# Substitutions in a nanobody designed against a probable isochorismatase

The target was a probable isochorismatase from Nocardia.

Target sequence: MTEFPSPSVSKAPRRVCLDAERAGLMVIDVQNGFVNSSSALVVPPIVDLVERWTTNNRPVLMSRYRNYSGSPYERLLGWRELHRAPDIDIIDALVGFLDHPMTTVIDKTGYTALTVEAVEHWHGAGVTDLILCGIATDGCVFKTALDVFEAGFTPWVVVDAVASNTTRHRAQEIHESALLLLARLIGADQLILAADIISALIR

Starting nanobody (VHH), numbered sequentially rather than by an antibody scheme: EVQLVESGGGLVQAGGSLRLSCAASGSFSSIDKMGWYRQAPGKQRVVVASISSRGRIMYSNSVKGRFTISRDNAKNTVYLQMNSLKPEDTAVYYCWLRLRNNKDYWGQGTQVTVSS

Binding was never measured; all structures and effects described here were computed predictions.

## 1. R100A

R100A was a predicted gain for binding and became the current lead. Neither arginine nor alanine at this CDR3 position made a persistent contact with the target. Elsewhere, binder Ser52 gained a hydrogen bond to target Asp99, but the contacts did not show how the substitution led to the improvement.

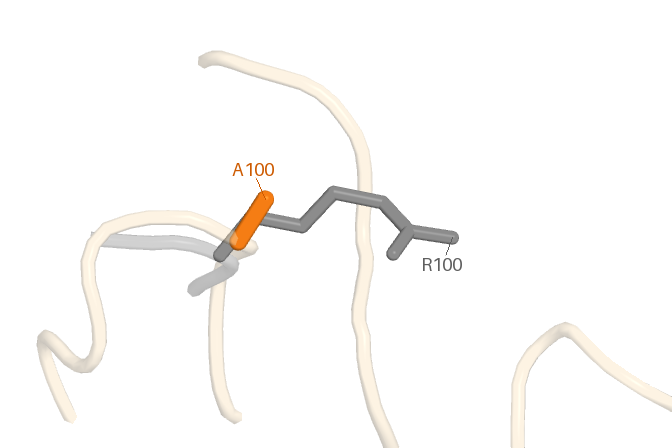
R100A, with the old side chain in gray and the new one in orange; target residues, blue in close-ups, are too distant to be drawn here. Here and below, any dashes link polar atoms that lie close in one sampled model; the description keeps to bonds found in a majority of the models.

## 2. R98Q

For the R98Q variant, the predicted strength of binding shrank sharply. In the current lead, Arg98 of CDR3 hydrogen-bonded to the backbone of target Thr103 and to target Thr104. With glutamine, the binder could not be placed reliably, suggesting that a shorter, neutral side chain could not stand in for the guanidinium group.

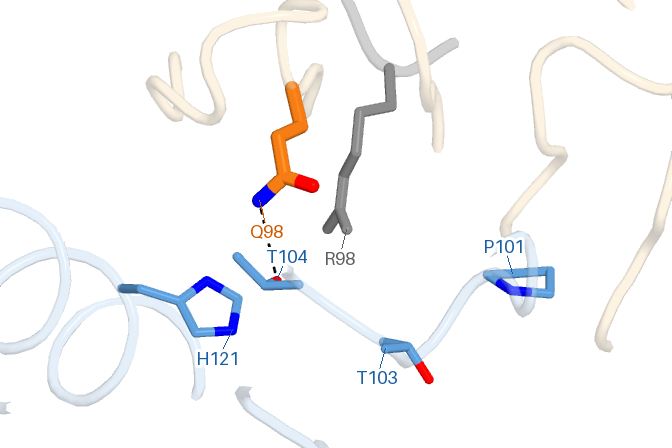
R98Q with target Pro101, Thr103, Thr104 and His121.

## 3. M58Y

The prediction was that M58Y, if made, would improve binding. Met58 of CDR2 packed against target His100 in the current lead, whereas tyrosine lay against both His100 and Pro101. A flat aromatic side chain plausibly covered these two rings better than flexible methionine did. The current lead became R100A/M58Y.

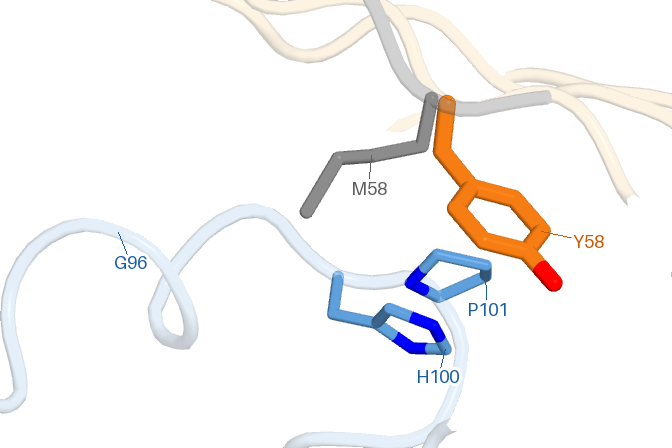
M58Y with target Gly96, His100 and Pro101.

## 4. K33T

With K33T installed, the nanobody was expected to be a far inferior binder. Lys33 of CDR1 had hydrogen-bonded to the backbone of target Leu98, His100 and Thr103 while resting against Asp99. The variant gave no trustworthy complex. Lysine's ammonium group can engage several carbonyl oxygens at once, and threonine probably lacked both the reach and the donors to do so.

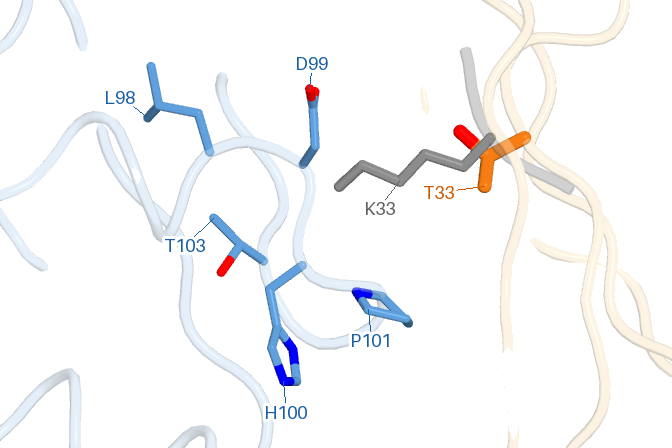
K33T with target Leu98, Asp99, His100, Pro101 and Thr103.

## 5. R54N

The R54N change seemed to hurt predicted binding. Arg54 of CDR2 had formed a salt bridge with target Asp99, while the shorter, uncharged asparagine kept no lasting contact with the target. Loss of that charge pair was the likely cause.

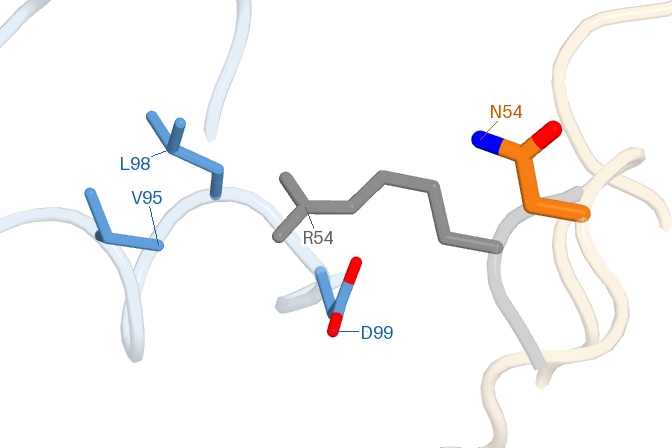
R54N with target Val95, Leu98 and Asp99.

## 6. S52Q

S52Q was a large computed loss for binding. Ser52 of CDR2 had sat against target Asp99 and hydrogen-bonded to it; glutamine made no stable contact, and the binder moved on the target. Binder Lys33 lost its packing with Asp99 and its bonds to the backbone of target Leu98 and His100, bonding instead to that of Pro101. New contacts from binder Tyr37 and the Arg45 backbone to target Asn57 did not compensate. The longer side chain probably did not fit where serine had.

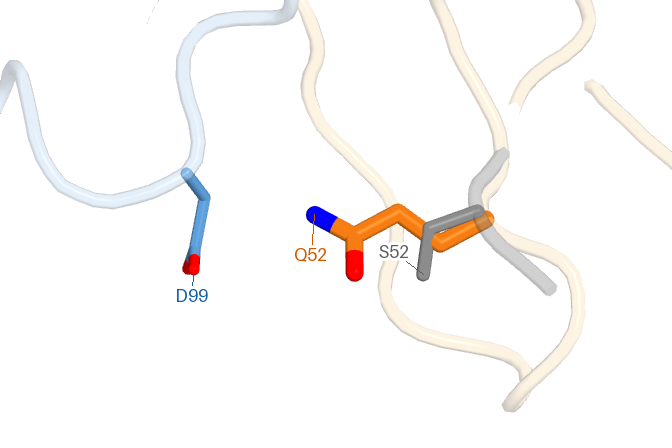
S52Q with target Asp99, the old binder superimposed on the new pose.

## 7. R54K

For the R54K variant, modelled binding weakened. Although lysine kept the positive charge, it only grazed target Asp99, where arginine had made a salt bridge. Binder Ser52 also lost its hydrogen bond to Asp99, and binder Asp32 came close to that like-charged residue. Charge alone therefore appeared insufficient, and arginine's reach and broad guanidinium group may both have mattered.

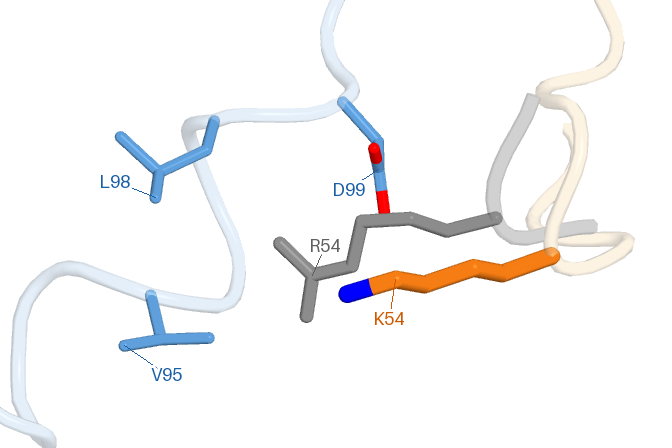
R54K with target Val95, Leu98 and Asp99.

## 8. R98S

Were R98S made, binding was predicted to be severely compromised. The substitution removed the side chain that bonded to target Thr104 and the Thr103 backbone, and no dependable binding mode emerged. As with glutamine, polarity without arginine's length and charge seemed not to be enough.

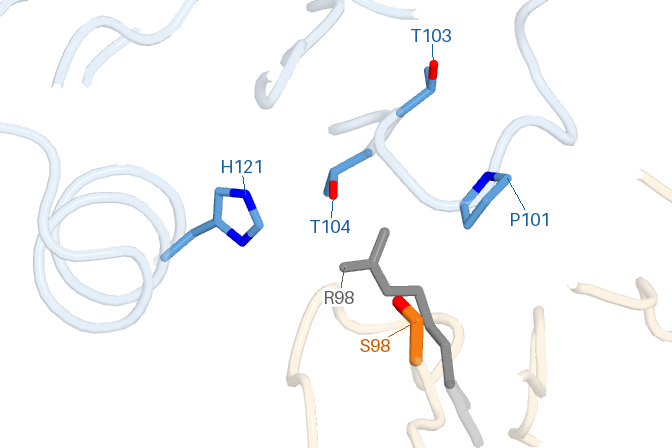
R98S with target Pro101, Thr103, Thr104 and His121.

## 9. N102V

With N102V in place, the nanobody was modelled as an inferior binder. Asn102 of CDR3 had packed against target Thr104 and hydrogen-bonded to Glu117 and the Val105 backbone. Valine kept only the packing, and binder Arg98 lost its bond to the backbone of target Thr103. Because valine is similar in size but nonpolar, the result pointed to the value of the amide's hydrogen bonds.

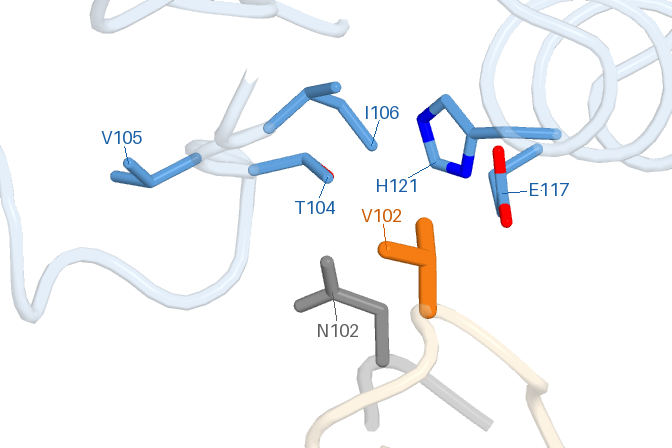
N102V with target Thr104, Val105, Ile106, Glu117 and His121.

## 10. R98G

The R98G change appeared to hurt computed binding badly. Glycine offered no side chain to replace the bonds from binder Arg98 to target Thr103 and Thr104, and the binder's placement became uncertain. Added loop flexibility may have contributed, but the similar results with glutamine and serine made loss of arginine the simpler explanation.

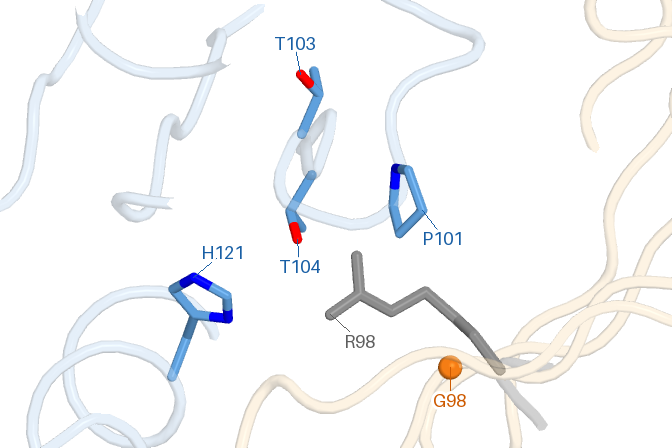
R98G with target Pro101, Thr103, Thr104 and His121.

## 11. R56V

R56V was a gain for predicted binding. Both arginine and valine at this CDR2 position rested against target Asp99, so the contacts did not explain the difference. Unlike binder Arg54, Arg56 had formed no salt bridge, and a compact side chain may have supplied the same packing with less mobility. The current lead became R100A/M58Y/R56V.

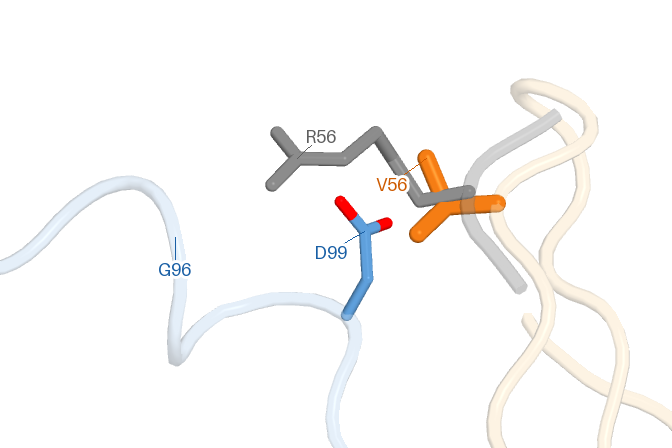
R56V with target Gly96 and Asp99.

## 12. M34V

For the M34V variant, the predicted strength of binding stayed about the same. Neither residue at this CDR1 position engaged the target consistently. Binder Lys33 gained packing against target His100, while binder Arg98 lost its bond to the backbone of target Thr103, with no clear net effect. The substitution was not carried forward.

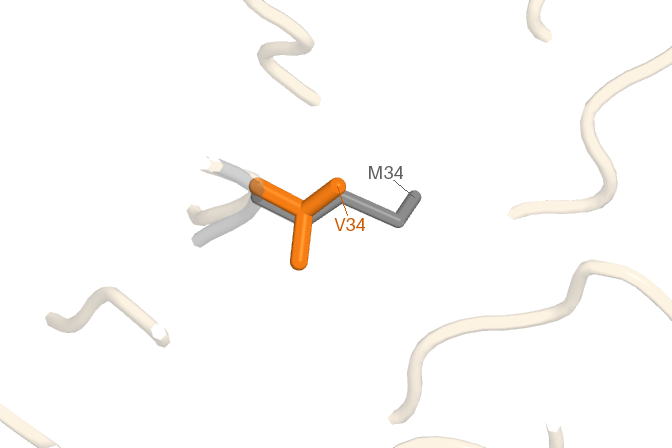
M34V, with no target residue near enough to be drawn.

## 13. Y58F

If Y58F were made, binding would be essentially untouched, according to the prediction. In the current lead, binder Tyr58 packed against target His100 and Pro101 and also hydrogen-bonded to target Asn57. Phenylalanine kept the packing without that bond, which suggested that the ring mattered more than the hydroxyl. Tyrosine was retained.

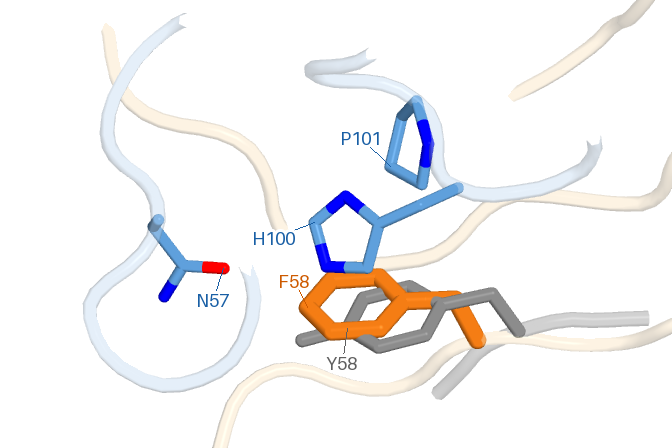
Y58F with target Asn57, His100 and Pro101.

## 14. N102K

With N102K installed, the nanobody was predicted to be a much poorer binder. Lysine lay against target Thr104 and Glu117 but reproduced neither asparagine's bond to the Val105 backbone nor its bond to Glu117. No salt bridge appeared despite the opposite charges, so the site seemed to depend on well-placed hydrogen-bonding groups more than on charge.

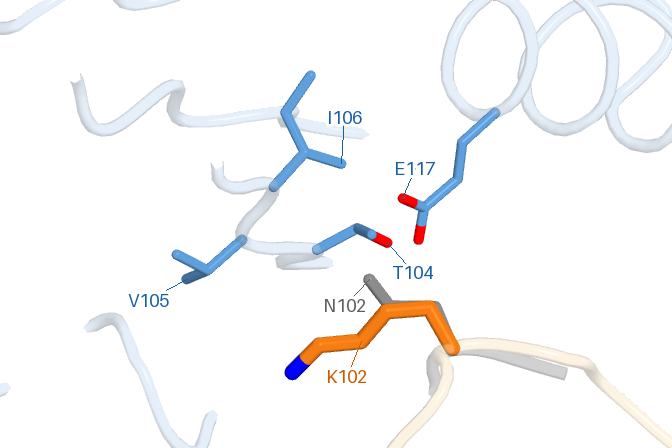
N102K with target Thr104, Val105, Ile106 and Glu117.

## 15. N102H

The N102H change seemed to do great harm to modelled binding. Histidine held none of asparagine's contacts with target Thr104, Val105 and Glu117, and the binder settled in a different position. Binder Lys33 exchanged its bonds to the backbone of target Leu98 and Thr103 for one to the Asp99 backbone, and binder Ser52 lost its bond to Asp99. Although histidine can form hydrogen bonds, its bulkier ring probably could not match the amide's geometry.

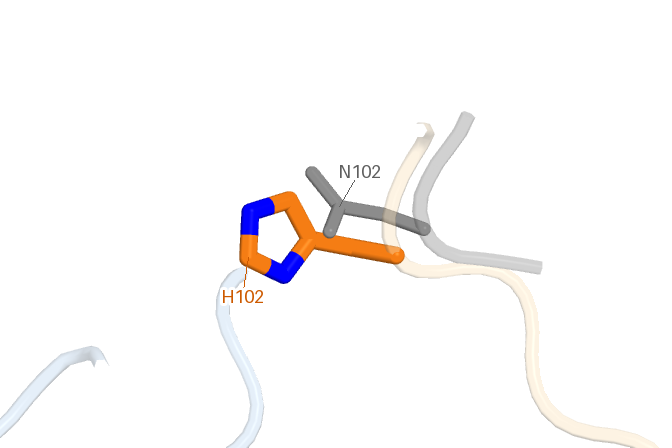
N102H, with the old binder superimposed on the new pose and no target residue near enough to be drawn.

## 16. K33S

K33S was a large predicted loss for binding. Without the lysine that had bonded to the backbone of target Leu98, His100 and Thr103, no credible bound arrangement was found. Serine thus behaved like threonine, supporting the inference that a short hydroxyl side chain could not replace a long, charged donor at this loop.

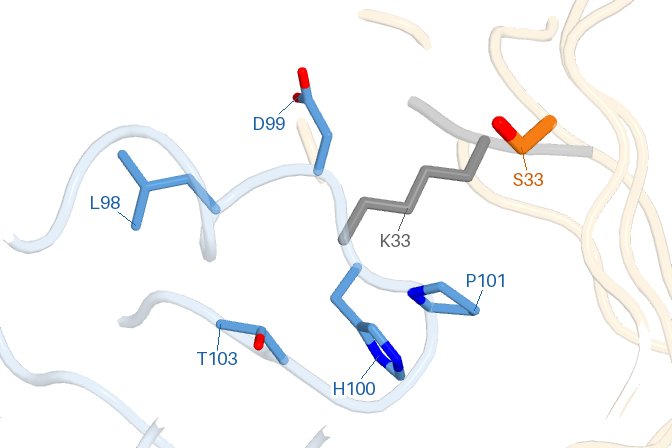
K33S with target Leu98, Asp99, His100, Pro101 and Thr103.

## 17. S50T

For the S50T variant, the computed strength of binding declined. Serine and threonine at this CDR2 position both touched target Pro101, leaving the loss unexplained by the contacts. The added methyl group may have crowded a closely fitted spot.

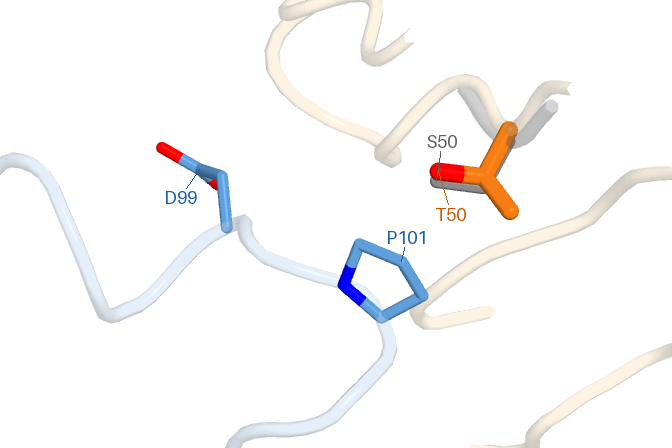
S50T with target Asp99 and Pro101.

## 18. S52K

Had S52K been made, binding would have been expected to suffer greatly. Binder Ser52 had packed against and hydrogen-bonded to target Asp99, whereas the lysine variant could not be positioned with confidence. Lysine might in principle have paired with the aspartate, but this result and that of glutamine both suggested too little room for a long side chain.

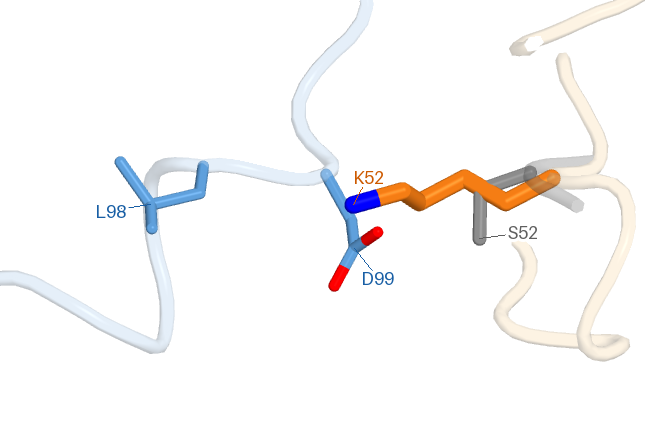
S52K with target Leu98 and Asp99, the variant superimposed on the earlier design's pose.

## Final design and preferences of the target

The best design was R100A/M58Y/R56V. It was predicted to bind far better than the starting nanobody, and its interface was modelled with confidence.

Final sequence: EVQLVESGGGLVQAGGSLRLSCAASGSFSSIDKMGWYRQAPGKQRVVVASISSRGVIYYSNSVKGRFTISRDNAKNTVYLQMNSLKPEDTAVYYCWLRLANNKDYWGQGTQVTVSS

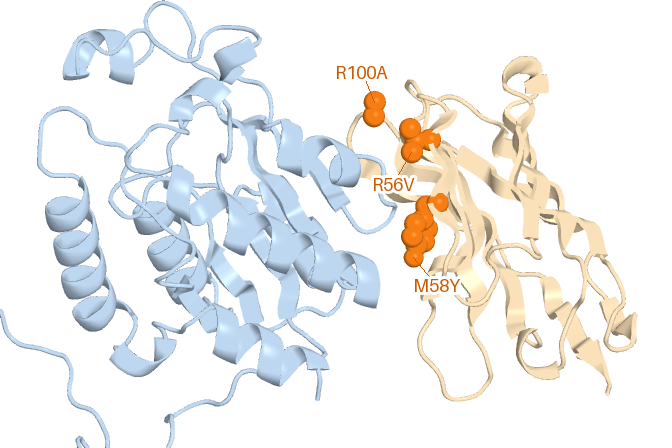
The final complex, with the target in pale blue, the binder in pale orange and the R100A/M58Y/R56V side chains as orange spheres.

The predictions favored a binder that held the target segment from Leu98 to Val105 through precisely placed hydrogen bonds, many of them to its backbone. The main anchors appeared to be binder Lys33, a long, charged donor to target Leu98, His100 and Thr103; binder Arg98, which reached Thr103 and Thr104; and binder Asn102, a compact amide bridging Val105 and Glu117.

Around target Asp99, the preferred binder residues were a small hydroxyl side chain at position 52, arginine for the salt bridge at 54, and valine over arginine at 56. Target His100 and Pro101 were best covered by an aromatic ring at binder position 58, either tyrosine or phenylalanine, with serine preferred to threonine at 50. Binder Val47 and Trp96 also lay against Pro101 but were not varied. At binder position 100, which made no lasting contact, alanine was favored over arginine.

The predictions argued against shortening binder Lys33 or Arg98, enlarging Ser50 or Ser52, or giving up the amide of Asn102. They also argued against choosing a residue for charge alone, since lysine was worse at binder positions 52, 54 and 102 even though each faced an acidic target residue.